# Mutating a nanobody against a bacterial DNA-binding response regulator

The target was a DNA-binding response regulator from bacteria.

Target sequence: MEKQEESRLLTVLSDRELEVLRQVALGFTSREISEKLALSPKTVDTYRQRAMEKLGLSHRSDLIRFALRAGLLENDA

Starting nanobody, numbered sequentially along its chain: QVQLQESGGGLVQAGGSLRLSCAASGSTSSIINMGWYRQAPGKQREFVAISDDRQPVYAGSVKGRFTISRDNAKNTVYLQMNSLEPEDTAVYYCNVDANGEEYWGQGTQVTVSA

Predicted structure:
Amino acid sequence: MEKQEESRLLTVLSDRELEVLRQVALGFTSREISEKLALSPKTVDTYRQRAMEKLGLSHRSDLIRFALRAGLLENDA
Amino acid sequence: QVQLQESGGGLVQAGGSLRLSCAASGSTSSIINMGWYRQAPGKQREFVAISDDRQPVYAGSVKGRFTISRDNAKNTVYLQMNSLEPEDTAVYYCNVDANGEEYWGQGTQVTVSA
């Protein structure tokens, strides 16, 4: 139920916003993400900012707690 | 501006322990949270642990074996790593979130031999 709520909130993100946010949560820098996704660092920063704002997240610790609840960081390894 | 100094990495046998340190200096009053990430060769980087003004949060793979703690007087975050396994071998990175500014350490190598 709570997991379902966080998962539903991810749908407010565009595909690009979600992909960037996942990489941020995994600990990649904007430069690293720009190289991985073939985007400029400024574009990466824009997607990150939009995603955080849409989800109401302010800081990395907020993002990490959200990401764990939403299953965004989970691989069953 | 914040500067980070990581230390504590090295080689250890499986079952052993290490303690990583990450000391922050500079504009440290703006620090909101501090944490640890790691990346093994050929693998995607992963979250390890993060500390803020609430209960620490851990990745499932390290919960119960690793403990994150802070010494606020020294602006230093620690990662106590117990019961180390070869799968814990990675470069460990310190992260600091200072109210809109993020800082990353250069990484410290941890190698766990069988």
């Amino acid at each position: 139920m709570e997991k379902q709520e966080e998962s539903r909130l991810l749908t407010v993100l565009s595909d690009r916003e979600l992909e960037v946010l996942r990489q941020v949560a995994l600990g990649f820098t904007s430069r690293e993400i720009s190289e991985k996704l073939a985007l400029s660092p400024k574009t990466v920063d824009t997607y990150r900012q939009r995603a955080m704002e849409k989800l109401g997240l302010s800081h990395r610790s907020d993002l990490i707690r959200f990401a764990l609840r939403a299953g965004l960081l989970e691989n069953d390894a | 501006q914040v500067q980070l100094q990581e230390s504590g990495g090295g080689l250890v046998q499986a079952g052993g322990s290490l303690r990583l340190s990450c000391a922050a200096s500079g504009s440290t009053s703006s620090i909101i949270n501090m944490g640890w990430y790691r990346q093994a060769p050929g693998k995607q980087r992963e979250f390890v642990a993060i500390s803020d003004d609430r209960q620490p949060v851990y990745a499932g793979s390290v919960k119960g074996r690793f403990t994150i703690s802070r010494d606020n007087a020294k602006n230093t975050v620690y990662l106590q790593m117990n019961s180390l396994e070869p799968e814990d071998t990675a470069v460990y990175y310190c992260n600091v979130d200072a109210n809109g500014e993020e800082y990353w350490g250069q990484g410290t190598q941890v190698t766990v031999s069988a």

All structures and binding outcomes here came from predicting complexes and scoring their interfaces, not from measurement.

1. The first step mutated Glu102 to Phe in the nanobody's CDR3, and predicted binding was far weaker than for the starting design, our initial reference. The glutamate had formed salt bridges with target Arg48 and Arg60, whereas the ring only lay against Arg60. Binder Asn33 also lost its hydrogen bond to target Ser61. Nonpolar contact was apparently a poor substitute for a negative charge beside these arginines.

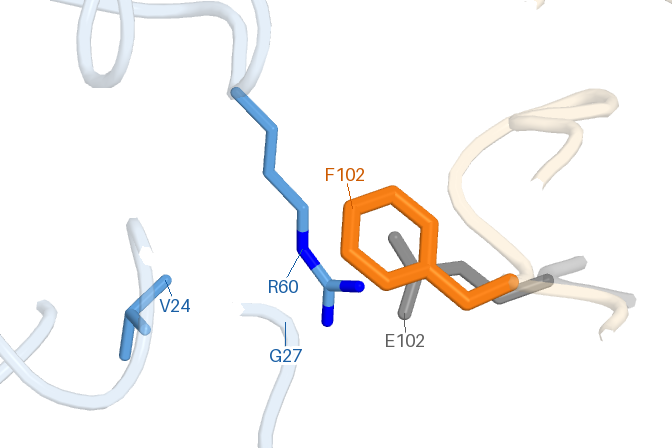
Glu102 to Phe near target Val24, Gly27 and Arg60, with the old binder laid onto the new pose, the old side chain gray, the new one orange and target residues blue. Throughout, dashed lines are the polar contacts of just the one model drawn; only those that persist from model to model count as bonds in the text.

2. Asn33 to Ser in CDR1, together with Gly100 to Tyr in CDR3, gave a better predicted binder. Serine gave up the asparagine's hydrogen bond to target Ser61, but tyrosine reached target Ser58 and His59, where glycine had made no lasting contact. Binder Gln44 also gained a hydrogen bond to target Lys36. The added aromatic surface may have helped, although neither mutation was tested alone. Both entered the reference.

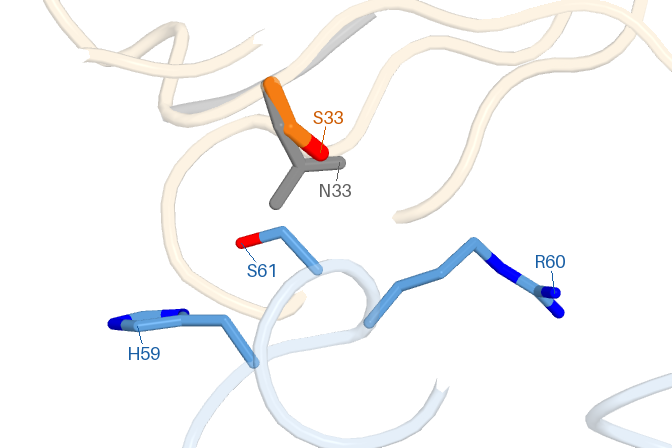
Asn33 to Ser beside target His59, Arg60 and Ser61.

3. With Ile32 to Tyr in CDR1 and Ile50 to Tyr in CDR2, predicted affinity decreased. Tyr32 stayed against target His59 and added a hydrogen bond to target Asp62, while Tyr50 covered target Arg60, Ser61 and Ile64 as isoleucine had. However, binder Tyr37 and Asp52 lost their hydrogen bonds to Arg60 and Ser61, respectively. The larger rings may have disturbed the polar contacts around them.

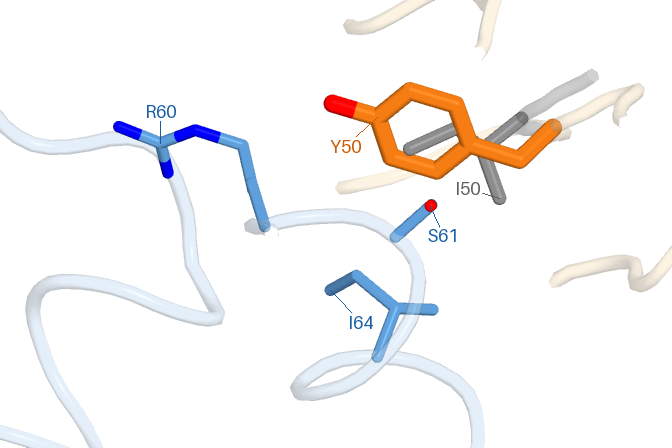
Ile50 to Tyr with target Arg60, Ser61 and Ile64.

4. Asp97 to Tyr and Tyr100 to Phe, both in CDR3, made a variant far inferior by the score. Tyr97 rested on target His59 but lacked the aspartate's hydrogen bond to the backbone of target Arg60. Phe100 no longer held against target Ser58 and His59. A carboxylate is a good acceptor for a backbone NH, so removing it plausibly loosened the loop.

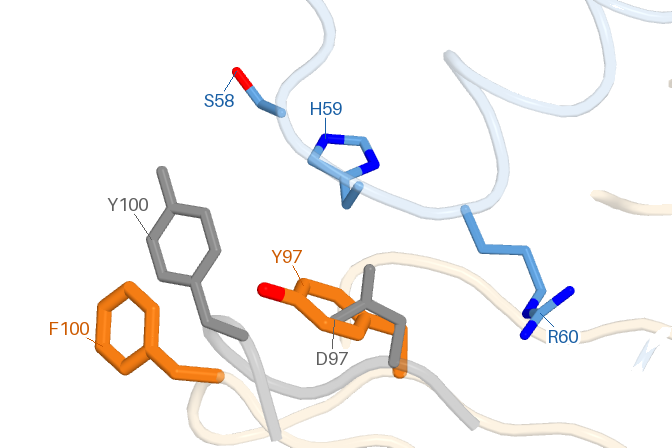
Asp97 to Tyr and Tyr100 to Phe near target Ser58, His59 and Arg60.

5. The next step combined Tyr100 to Lys with Glu102 to Val, and predicted affinity decreased sharply. Lysine lost the tyrosine's contacts with target Ser58 and His59. Valine, unable to form the salt bridges to target Arg48 and Arg60, merely grazed the latter. As in step 1, the missing negative charge was a likely cause, though here the lysine could have contributed.

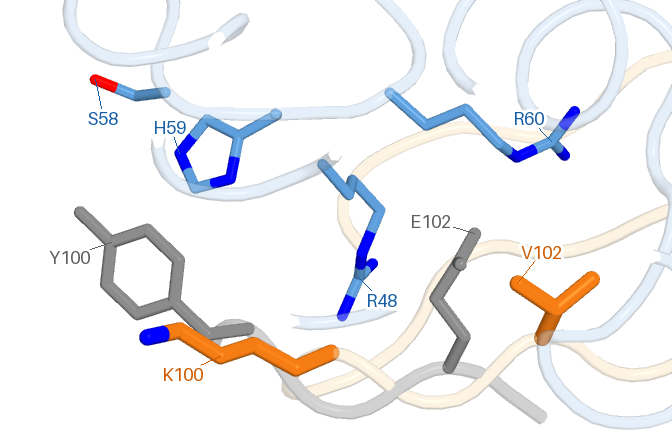
Tyr100 to Lys and Glu102 to Val with target Arg48, Ser58, His59 and Arg60.

6. Ser33 to His, on its own, produced a much poorer predicted binder. Serine had hardly reached target Ser61, whereas histidine pressed against both it and target Arg60. Meanwhile, binder Ile50 lost contact with Arg60, and binder Asp97 lost its hydrogen bond to that residue's backbone. Filling this space seemed to displace more useful interactions.

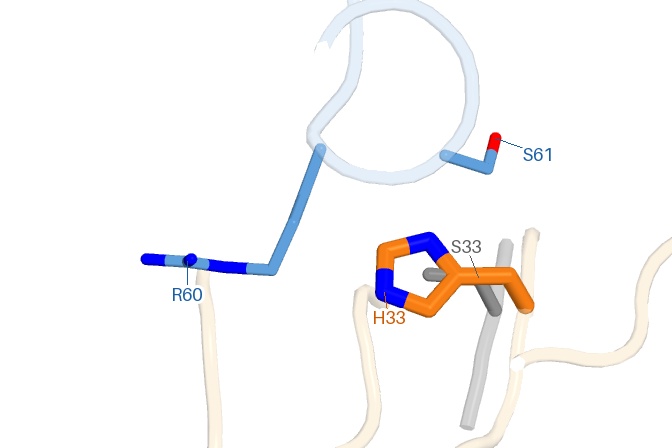
Ser33 to His beside target Arg60 and Ser61.

7. When Ser33 to Thr was paired with Asp52 to Glu in CDR2, predicted binding became far weaker. In the reference, Asp52 had hydrogen-bonded to target Ser61 and formed a salt bridge with target Arg65. The variant could not be placed reliably on the target, so its contacts offered no explanation for the cost of these chemically conservative mutations.

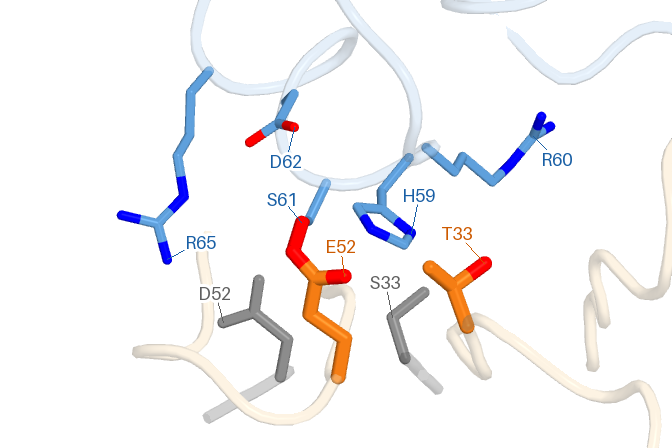
Ser33 to Thr and Asp52 to Glu near target Arg60, Ser61, Asp62 and Arg65.

8. Asp52 to Gly and Arg54 to Leu, both in CDR2, greatly decreased predicted affinity. Asp52 had paired with target Arg65 and Arg54 with target Asp62, and each had hydrogen-bonded to target Ser61. Neither glycine nor leucine has a side chain capable of this. Lost charge complementarity was a reasonable inference, but the modelled pose was too uncertain to confirm it.

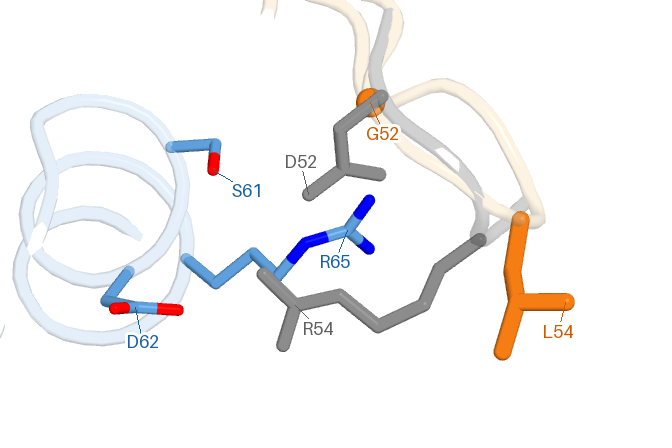
Asp52 to Gly and Arg54 to Leu, laid onto the earlier design's pose, with target Ser61, Asp62 and Arg65.

9. Asp97 to Glu lengthened a CDR3 side chain by one carbon, and predicted binding was stronger. Glutamate kept the hydrogen bond to the backbone of target Arg60 and also lay against target His59, hydrogen-bonding to it. The extra reach apparently let one acidic group serve both neighbours. Although binder Gln44 lost its bond to target Lys36, this variant became the reference.

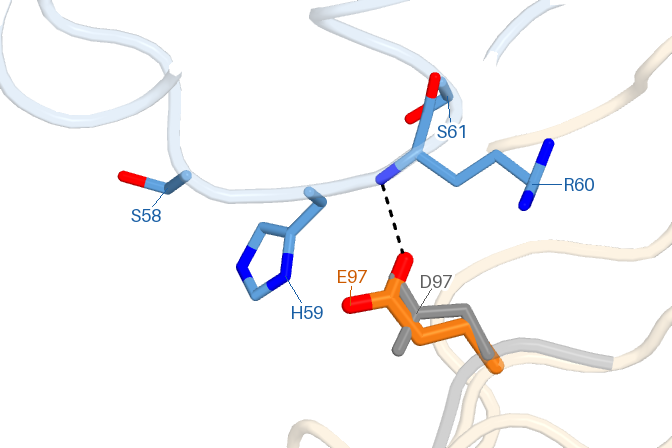
Asp97 to Glu with target Ser58, His59, Arg60 and Ser61.

10. Tyr100 to Glu left predicted affinity essentially unchanged. The tyrosine had rested on target His59, while glutamate found no consistent partner. This suggested that the ring's contact was worth little, at least once binder Glu97 also engaged that histidine. The reference kept Tyr100.

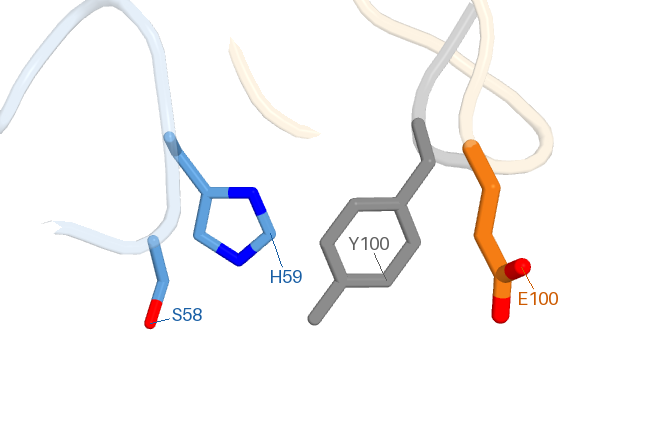
Tyr100 to Glu near target Ser58 and His59.

11. Asp52 to Gln came with the reversal Glu97 to Asp, and the result was a far poorer predicted binder. No trustworthy pose emerged from which to read new contacts. Chemically, glutamine removed the charge that had paired with target Arg65, and the shorter aspartate had lacked the bond to target His59 just before step 9. Both mutations may therefore have cost something.

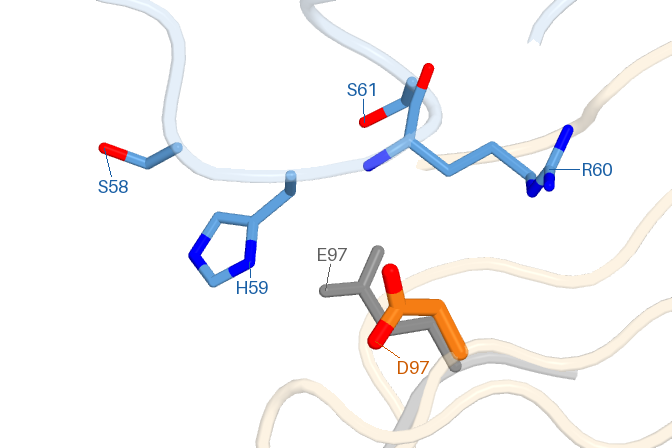
Glu97 to Asp, laid onto the earlier design's pose, with target Ser58, His59, Arg60 and Ser61.

12. A variant carrying Ser33 to Asp in CDR1 and Val57 to Pro in CDR2 was greatly inferior by the score. Unlike serine, Asp33 formed a salt bridge with target Arg60, but binder Glu102 lost its own bridge to that arginine and binder Tyr37 lost its hydrogen bond there. Proline kept the valine's contact with target Arg65 but not Leu68. The new acid may simply have competed for an arginine that was already well served.

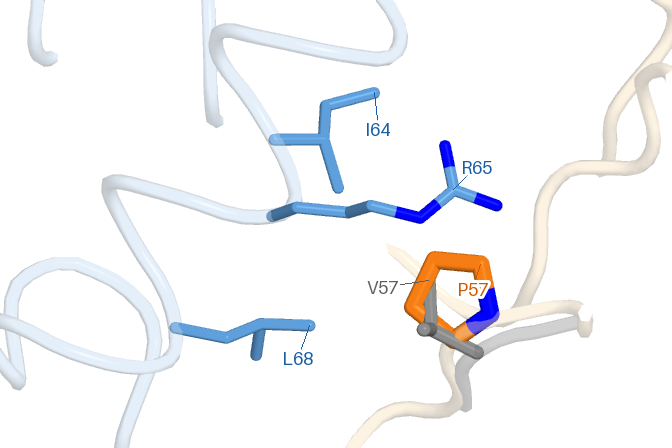
Val57 to Pro beside target Ile64, Arg65 and Leu68.

13. After Arg54 to Tyr and Tyr100 to Trp, predicted binding was much weaker. Tyr54 still leaned on target Arg65, but the salt bridge to target Asp62 and the hydrogen bond to target Ser61 were gone. Trp100 touched target Ser58 as well as His59. The arginine's polar contacts probably mattered more than this added surface or any relief from its like charge near Arg65.

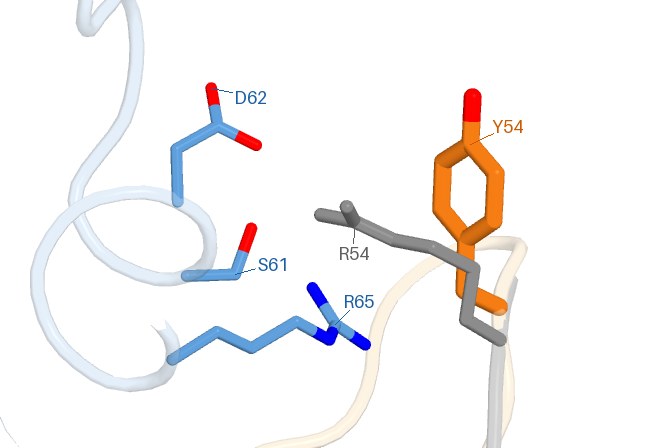
Arg54 to Tyr with target Ser61, Asp62 and Arg65.

14. Ile32 to Ser in CDR1 and Glu102 to Asp in CDR3 together increased predicted affinity. Serine preserved the contact with target His59 and added a hydrogen bond to it. Aspartate no longer lay along target Arg60 but retained the salt bridges to it and to Arg48, while binder Glu97 gained contact with Arg60. The shorter side chains may have fitted this polar patch more closely. Both passed into the reference, their separate contributions unknown.

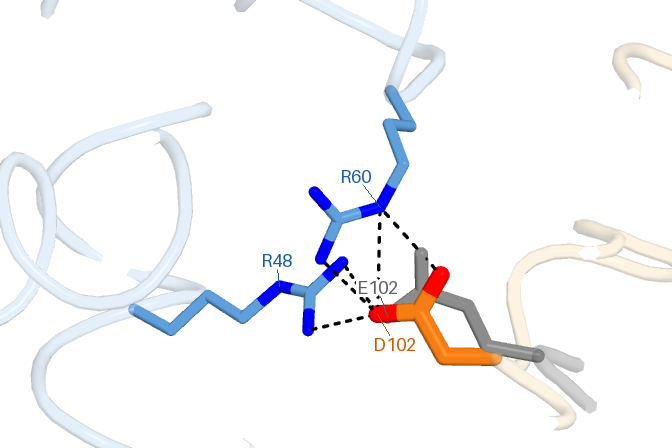
Glu102 to Asp beside target Arg48 and Arg60.

15. Within CDR2, Ile50 to Val and Asp52 to Glu gave a much poorer predicted binder. Isoleucine had covered target Arg60, Ser61 and Ile64, whereas valine only brushed Ser61 and Ile64. Glu52 kept the aspartate's interactions with target Ser61 and Arg65 but brought its charge near target Asp62, and binder Arg54 lost its hydrogen bond to Ser61. Looser packing and repulsion were both plausible causes.

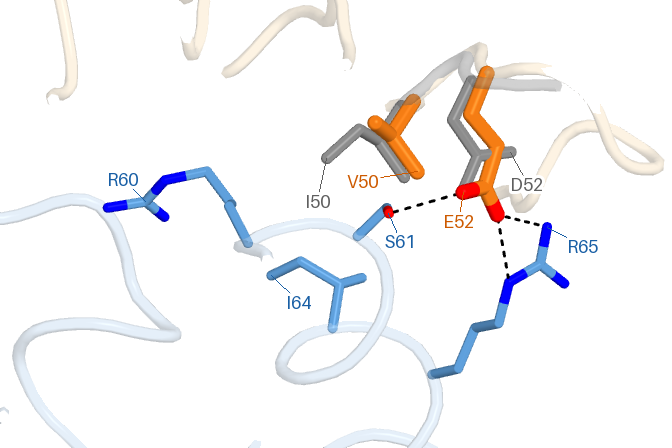
Ile50 to Val and Asp52 to Glu with target Arg60, Ser61, Ile64 and Arg65.

16. This step joined Ile50 to Phe with Tyr100 to Lys, and predicted affinity decreased steeply. Phenylalanine kept target Ser61 and Ile64 but exchanged contact with Arg60 for Arg65, while lysine touched target His59 without reaching Ser58. Binder Tyr37 and Trp104 stopped packing against Arg60, and binder Ser32 lost its hydrogen bond to His59. As in step 3, a ring at position 50 may have been too bulky.

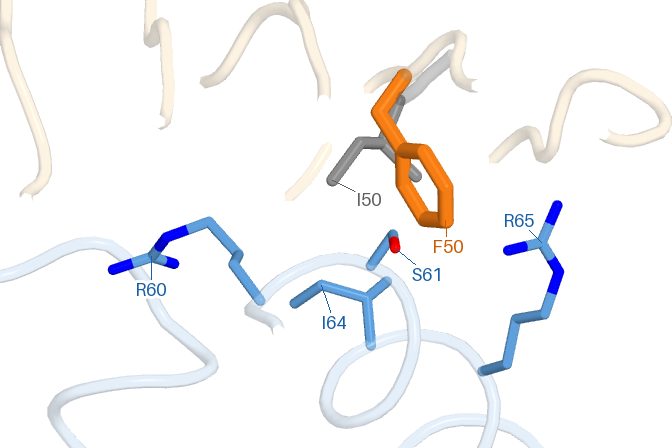
Ile50 to Phe near target Arg60, Ser61, Ile64 and Arg65.

17. With Arg54 to Leu and Val57 to Tyr in CDR2, the design was inferior by the score. Tyrosine contacted target Arg65 and Leu68, as valine had. Leucine scarcely reached Arg65 and could not replace the arginine's bonds to target Ser61 and Asp62. That loss was the likelier cause, consistent with steps 8 and 13, although Arg54 was never mutated alone.

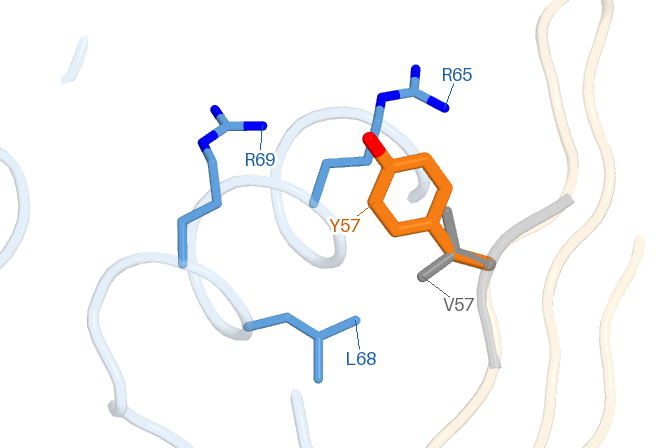
Val57 to Tyr with target Arg65, Leu68 and Arg69.

The best design overall was the reference from step 14, a far better predicted binder than the starting nanobody, with a confidently modelled interface. It carried Ile32 to Ser, Asn33 to Ser, Asp97 to Glu, Gly100 to Tyr and Glu102 to Asp.

Final sequence: QVQLQESGGGLVQAGGSLRLSCAASGSTSSISSMGWYRQAPGKQREFVAISDDRQPVYAGSVKGRFTISRDNAKNTVYLQMNSLEPEDTAVYYCNVEANYEDYWGQGTQVTVSA

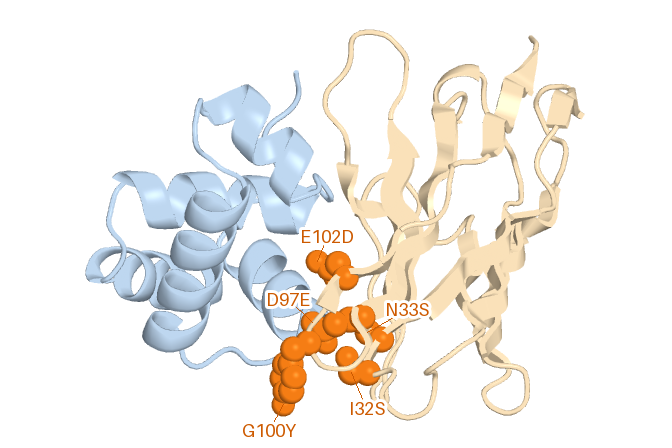
The whole final complex, with the target pale blue, the binder pale orange and the side chains that differ from the start shown as orange spheres.

Against this target, the predictions favored matched charges on side chains of suitable length. In CDR3, that meant an acid at position 102 for target Arg48 and Arg60, and glutamate at 97 for target His59 and the Arg60 backbone. In CDR2, it meant Asp52 and Arg54 opposite target Arg65 and Asp62, with a medium-sized aliphatic residue, Ile50, over target Arg60, Ser61 and Ile64. The favored design had small polar serines at 32 and 33, while position 100 accepted glutamate about as well as tyrosine.

The nanobody's framework also carried much of the modelled interface, though it was never varied. Tyr37, Gln44, Arg45 and Trp104 covered the target stretch from Leu26 to Thr29, Arg45 paired with target Glu32, and binder Phe47 met target Ile64 and Leu73.

The predictions disfavored a neutral residue at binder position 102 and a bulky histidine at 33. On the less direct evidence of paired mutations, they also disfavored resizing Ile50, lengthening or neutralizing Asp52, and replacing Arg54. Above all, they argued against adding contacts at the expense of the existing network around target Arg60.